The target is an L-asparaginase N-terminal domain-containing protein from the Parcubacteria group.

Target sequence: MGKSVVRVIATGGTIDEDHSDPVTGKSRFTHSHVPEMLVGAGVMNDVTFELLMLKDSSDINEGDRKKILERCLSCPEKRIVITHGTNTMVETAVMLGKNIFGKTVVLVGAFVPFTRKGSDAVPNLRYAVAKARQLPPGVYVAMNGQVFSWDNVRKNKKGLIFESS

Starting nanobody, numbered sequentially rather than by an antibody scheme: QVQLAETGGGLVQPGGARTLSCAASESGSDVFAMGWYRQAPGKPRELVAEIFLSGRTNYGDSLKGRFTISRDNAANTVNLQMNNLAPEDTALYYCNALAVPNYRIYRYWGQGTQVTVSS

In silico complex, binder last:
């Protein structure tokens, strides 16, 4: 029996940031680093990769979330990882959780950009891909070595970690 | 489809230097890594050097800091500067590229260019 292929869909966030705007703190981008992360995570032969958008999560609007939903529903894979900025990740998880049935979707990000020393990007992405293969159908957030269901997660008040709600 | 054109191979004396160049036929963002592998007779193909769009590099363990990879992202070209060459560096050197042309990460190979370090 062959492995289930995971589609990794990039949408931006700190995980893909080249640097932040010094005034607003928003992520700025030149290209997605996710293919490089997938090579570094040792999973390049086990995934497909799609660059959908490169946005700071505070700039992701409801139209953008609809595009993310549409791609999740229409792609052939049953297992999906979405790289996403952490600030509005839960809003996207909720939209997907209410509308996706029969697929496993895992949202992931980073608190330290891939481009910086000590980044949590590659470990978080590796973990998310592994969880996308293991978890039953549903929508999840996978951060900090923990997995949360879309309907039982929040980013804490300080914006530093994800926790059960 | 990525096509790779290698140049710079040939015969060199021990202690000598050589620069290998490789150009990719498709430009820009689709190719996120380029590099070099080598294969000596009777040995497996091994990593020499690779460089990513980010500028991050990896080198094979056996090179002892004698080789330097650099690239021109606009021209989609990678160069390998090889210094202090020794007979054990004799091999067929393959240019390599990683790209995502159709949702899958693919590894593309050049035809190889021979470097021979004569005694």

Every structure and effect described here is a computational prediction about the binding interface, and none is measured.

The first candidate carries Y103→T, in the binder's CDR3. Y103 lies against the target's R7, T48 and E50, and its backbone hydrogen-bonds to the backbone of target F49. With Y103→T, predicted binding comes out far weaker than for the starting nanobody, which remains the working design. The model finds no reliable placement for the mutant. Threonine can still form a backbone hydrogen bond, so the likely loss is the broad aromatic ring, which spans several strand residues that a short side chain cannot cover.

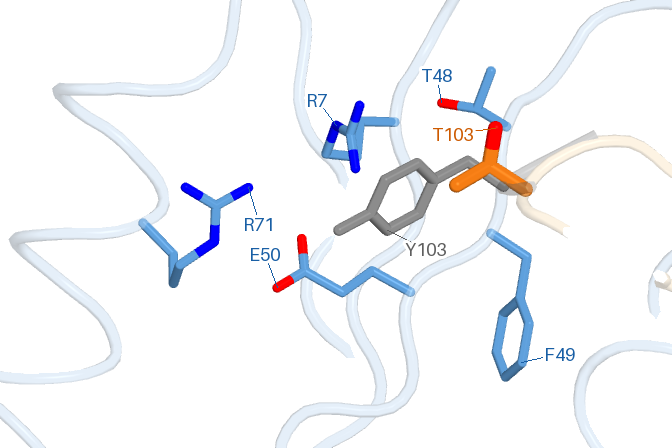
Y103→T beside target R7, T48, F49 and E50, with the old side chain gray, the new one orange and the target's residues blue. Dashes in these pictures mark polar contacts in a single prediction; the text goes by what most predictions agree on, which may be fewer bonds.

The next candidate pairs L53→T and S54→N in CDR2. L53 rests on target H31, and S54 hydrogen-bonds to target E36. If these mutations go ahead, the working design is predicted to be much the better binder, so they are dropped. No dependable bound structure emerges. Threonine offers less nonpolar surface than leucine, and asparagine may not fit where serine does, but either mutation could be responsible.

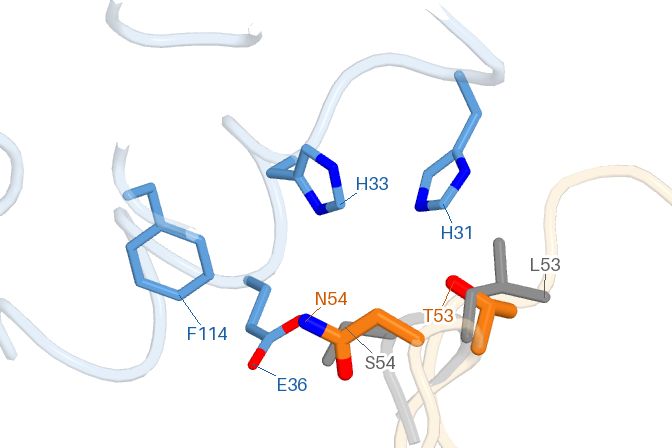
L53→T and S54→N, overlaid on the earlier design's pose, near target H31, H33, E36 and F114.

Now take L98→K, in CDR3, where the leucine touches target M44. Note that L98→K is expected to strengthen the complex, and it enters the working design. K98 keeps the M44 contact and also reaches target V39, while the binder's R107 settles against M44. No salt bridge appears. Lysine has a long hydrocarbon stem, which probably covers the nonpolar patch while its charged tip stays in water.

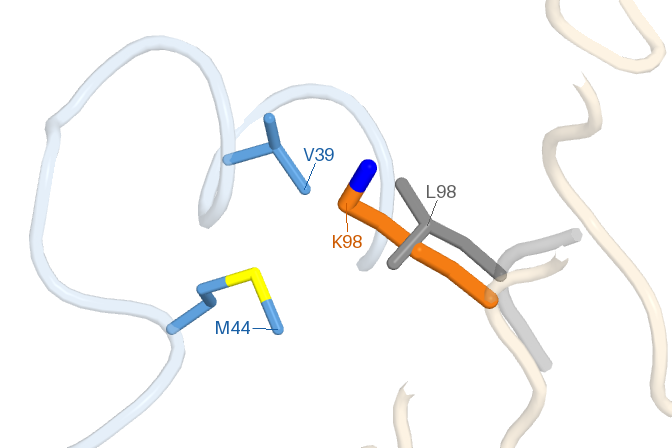
L98→K with target V39 and M44.

S29→A changes a CDR1 residue that has no persistent contact with the target. The predicted annotation for S29→A is affinity-neutral, and the working design keeps its serine. Alanine makes no lasting contact either, so the hydroxyl seems to matter little here.

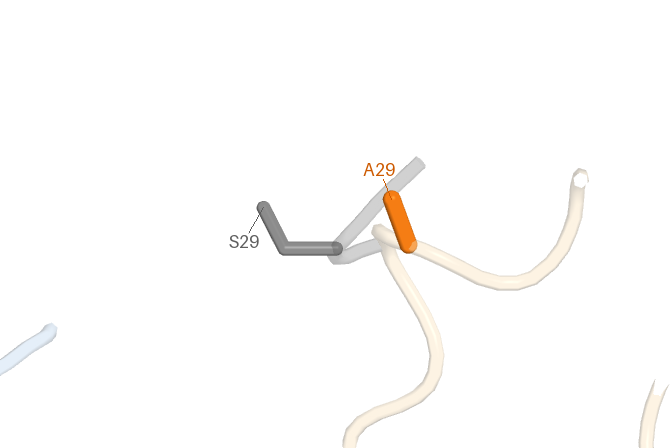
S29→A, with no target residue near enough to draw.

S54→K returns to CDR2, this time with a single mutation, replacing the serine that hydrogen-bonds to target E36. With S54→K, the binder is predicted to grip the target far worse, and the mutation is set aside. The complex can no longer be modelled with confidence. A lysine beside a glutamate looks attractive, but a salt bridge needs suitable geometry as well as opposite charges. Both candidates that enlarge S54 fare badly, which suggests that the site has room only for a small side chain.

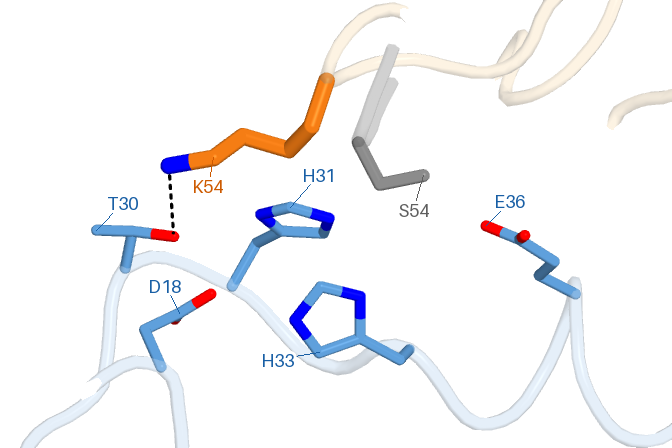
S54→K among target D18, T30, H31, H33 and E36.

F32→Y adds a hydroxyl to a CDR1 ring that sits on P35, E36 and V39 of a target helix. With F32→Y, computed binding comes out far weaker than for the working design, so phenylalanine stays. The mutant has no trustworthy bound position. Presumably the ring fits the helix closely, and an extra polar atom cannot be accommodated without shifting it.

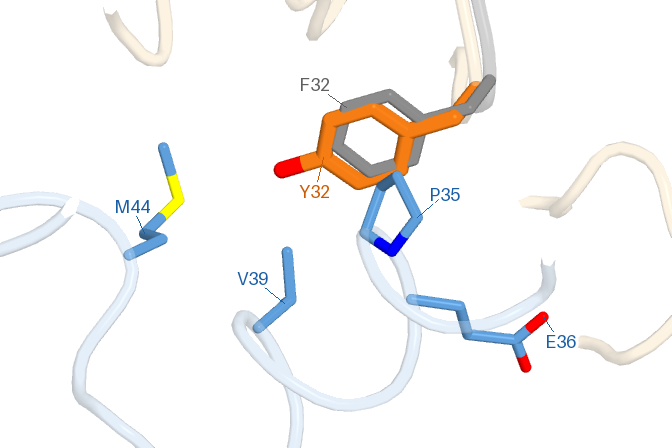
F32→Y, overlaid on the earlier design's pose, with target P35, E36, V39 and M44.

Y106→K alters a CDR3 residue with no stable target contact. If Y106→K goes ahead, the working design is predicted to be outperformed, and so this candidate takes its place, carrying both K98 and K106. The new lysine also stays clear of the target, but the binder's Y103 now packs against target F49. The effect may be indirect, through the way the loop sits, since no contact at position 106 explains it.

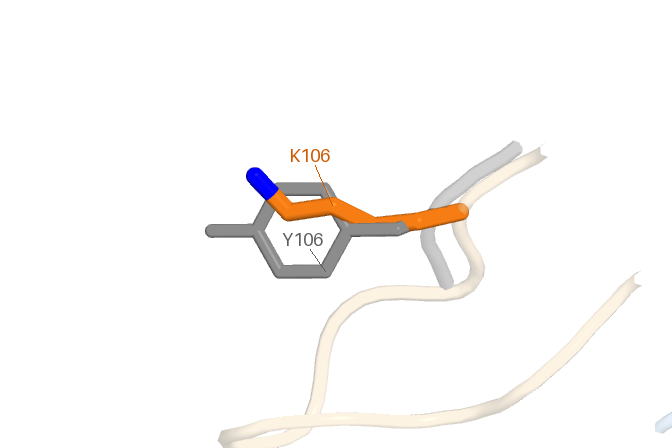
Y106→K, with no target residue within drawing range.

F32→Y is then tried in the updated working design, where F32 still lies on target P35, E36 and V39. Here F32→Y is expected to weaken the complex greatly, and it is again discarded. This time there is a structure to inspect. Y32 keeps P35 and hydrogen-bonds to E36, but loses V39. In the binder's CDR2, S54 and R56 give up their hydrogen bond and salt bridge to E36, and L53 leaves target H31. Binder F52 picks up H31, and binder I105 gains target P35 and F49, evidently without making up the difference. The new hydrogen bond seems to come at the price of a rearranged interface.

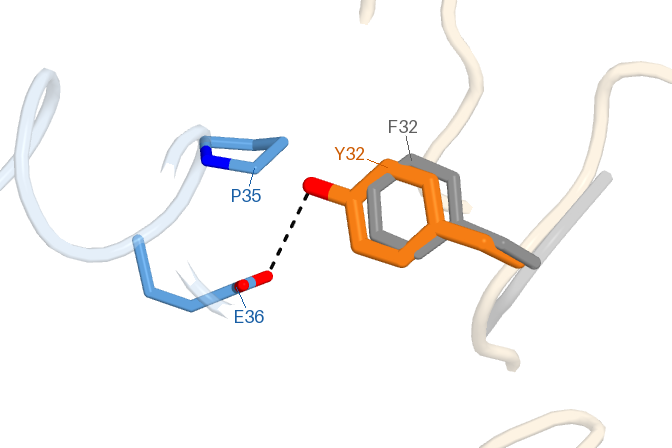
F32→Y with target P35 and E36, the old binder overlaid on the new pose.

Another candidate combines F52→N in CDR2 with R107→V in CDR3. F52 leans on target E36, and R107 on target M44. The pair is annotated as affinity-neutral in the prediction, and neither mutation is kept. N52 still touches E36 and adds a hydrogen bond to it, V107 still touches M44, and binder I105 gains target P35. Meanwhile binder S54 and R56 lose their bonds to E36, so gains and losses may roughly cancel. Those two bonds are apparently replaceable, which suggests that their loss is not the whole explanation for F32→Y.

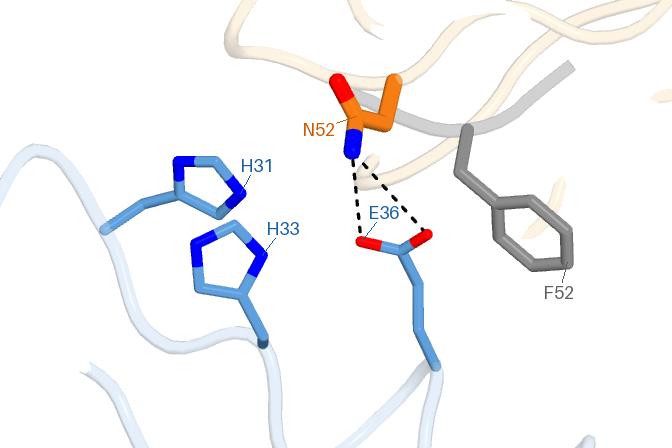
F52→N near target H31, H33 and E36.

R104→T shortens a CDR3 residue that lies against target T48 in the working design. With R104→T, the modelled binder grips the target about as well as before, and the arginine is retained. T104 only grazes T48, and the neighbouring Y103 loses its own contact with that residue. T48 therefore looks like a peripheral part of the site.

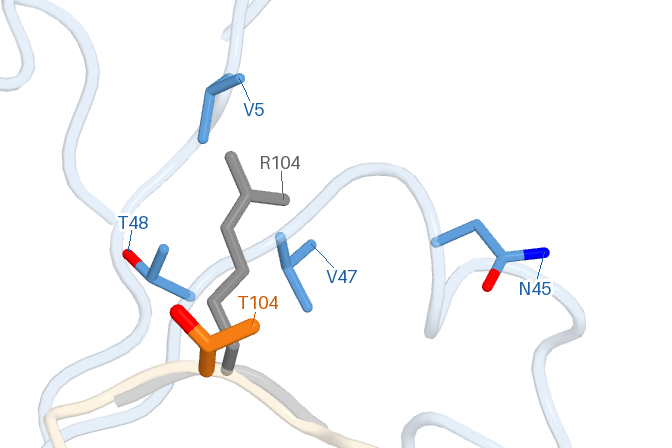
R104→T beside target V5, N45, V47 and T48.

Next come A33→G in the binder's CDR1 and P101→R in its CDR3, at positions that make no regular contact with the target. With these two mutations, predicted binding comes out stronger, and both join K98 and K106 in the working design. Neither new residue engages the target, but binder I105 now reaches target P35. Introducing glycine and removing proline both give a backbone more freedom, which may help the loops settle. The contacts do not establish this, and the credit cannot be divided between the two.

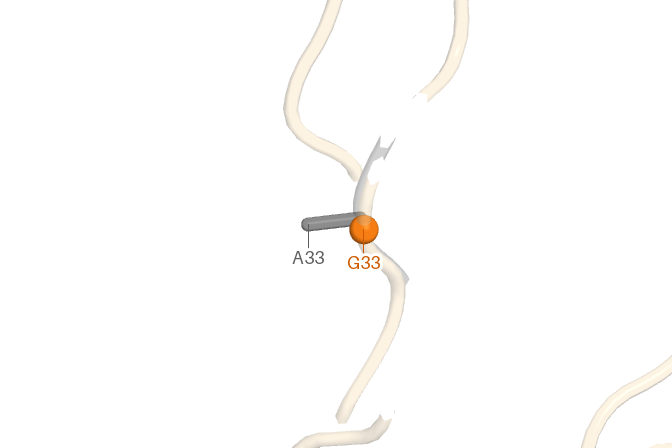
A33→G, with no target residue close enough to show.

S29→A is revisited in this new setting, where the CDR1 serine still has no lasting hold on the target. If S29→A goes ahead, the working design is expected to be matched, so it stays as it is. A29 again forms no stable contact, consistent with a position outside the interface.

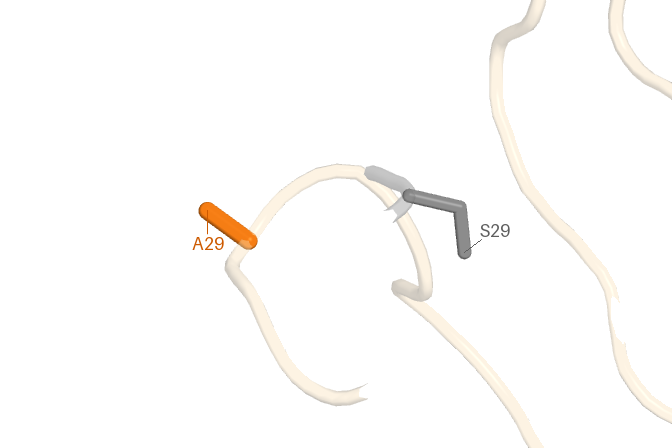
S29→A, with the old binder overlaid on the new pose and no target residue near enough to draw.

The following candidate joins F32→R with Y103→L. Binder F32 covers target P35, E36 and V39, while binder Y103 lies on target R7, T48 and E50 and pairs with the F49 backbone. Note that the combination is expected to weaken the complex severely, and it is not adopted. No convincing bound arrangement is found. Removing an aromatic ring from both the helix and the strand contacts is a plausible cause, although this candidate cannot show what each mutation costs.

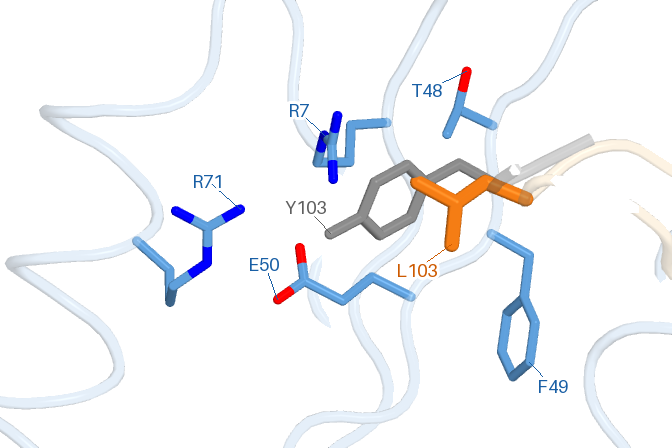
Y103→L with target R7, T48, F49 and E50.

F32→R on its own replaces the ring over target P35, E36 and V39 while leaving Y103 in place. The computed annotation for F32→R is strongly affinity-reducing, and the working design is unchanged. Once more the binder cannot be placed reliably. This mutation suffices for a large loss, so the previous candidate says little about leucine at 103. Arginine and tyrosine both bring polar groups to position 32, and the inference is that this patch prefers a nonpolar ring despite the nearby glutamate.

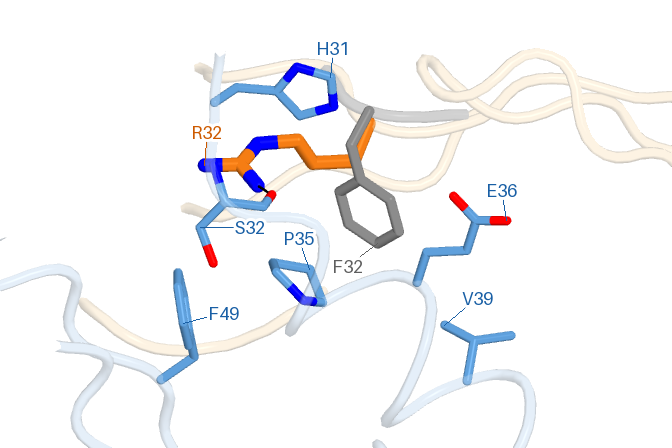
F32→R among target H31, S32, P35, E36, V39 and F49.

V100→F enlarges a CDR3 residue that touches both P35 and F49 of the target. With V100→F, the binder is predicted to grip far worse, so valine stays. F100 keeps the contact with F49 but loses P35. Valine probably fits the space between helix and strand, whereas a ring is too bulky to sit against both.

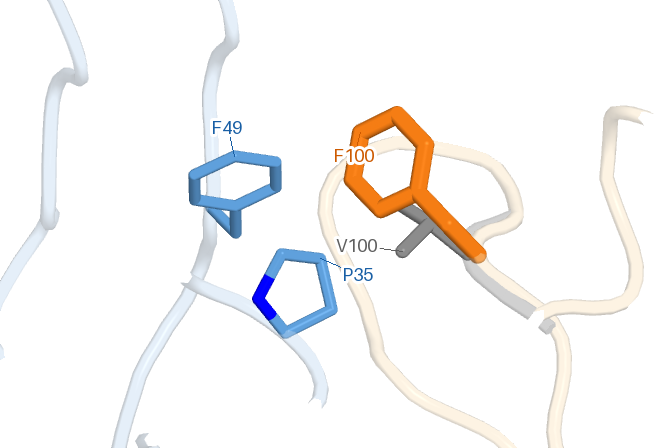
V100→F with target P35 and F49.

G33→L in CDR1 and K106→R in CDR3 change two binder residues without sustained target contacts. With this pair, predicted binding comes out weaker than for the working design, which keeps G33 and K106. Neither replacement engages the target, yet binder K98 moves from target V39 to M44, and binder R107 loses M44. A bulky leucine might crowd the loops, or arginine might shift CDR3, and the two effects cannot be separated here.

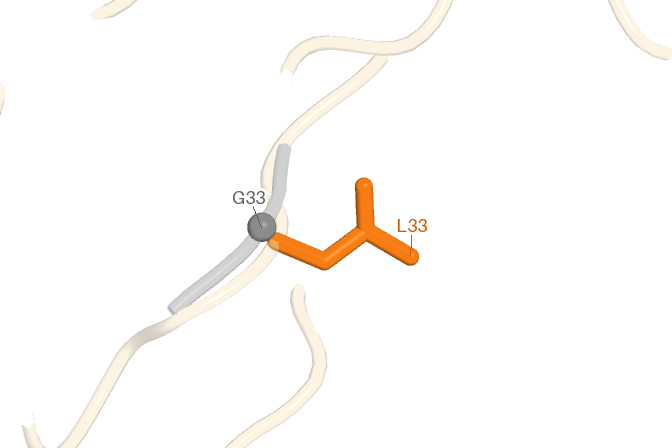
G33→L, with no target residue close enough to be drawn.

The best design overall carries A33→G, L98→K, P101→R and Y106→K. It is predicted to bind far better than the starting nanobody, and its interface is modelled with confidence.

Final sequence: QVQLAETGGGLVQPGGARTLSCAASESGSDVFGMGWYRQAPGKPRELVAEIFLSGRTNYGDSLKGRFTISRDNAANTVNLQMNNLAPEDTALYYCNAKAVRNYRIKRYWGQGTQVTVSS

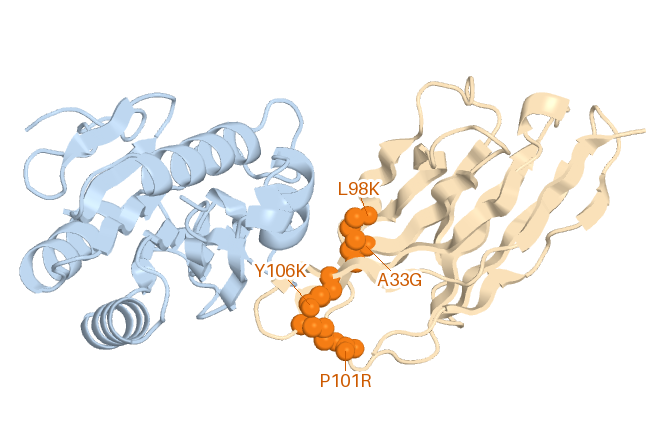
The whole final complex, with the target pale blue, the binder pale orange and the side chains that differ from the start as orange spheres.

For this target, the predictions favor a binder that covers both the helical surface around P35, E36 and V39 and the strand around F49. Three binder positions appear to carry the interface: a nonpolar phenylalanine at 32 on the helix, a compact valine at 100 between helix and strand, and a tyrosine at 103 lying across the strands and pairing with the F49 backbone. Binder I105 adds nonpolar contact with target P35, L38 and M44, and a long lysine at binder position 98 is favored over leucine beside target V39.

Near target E36, the predictions favor a small serine at binder position 54. It works alongside the binder's F52 and R56, although a different hydrogen-bonding arrangement does about as well. Binder positions 29, 104 and 107 tolerate the replacements tried, the last in company with F52→N. Away from direct contact, K106 and the combination of G33 with R101 are favored, perhaps for their effect on loop shape. The changes to avoid are polar or charged groups at binder position 32, larger side chains at 54 and 100, and a short side chain in place of the ring at 103.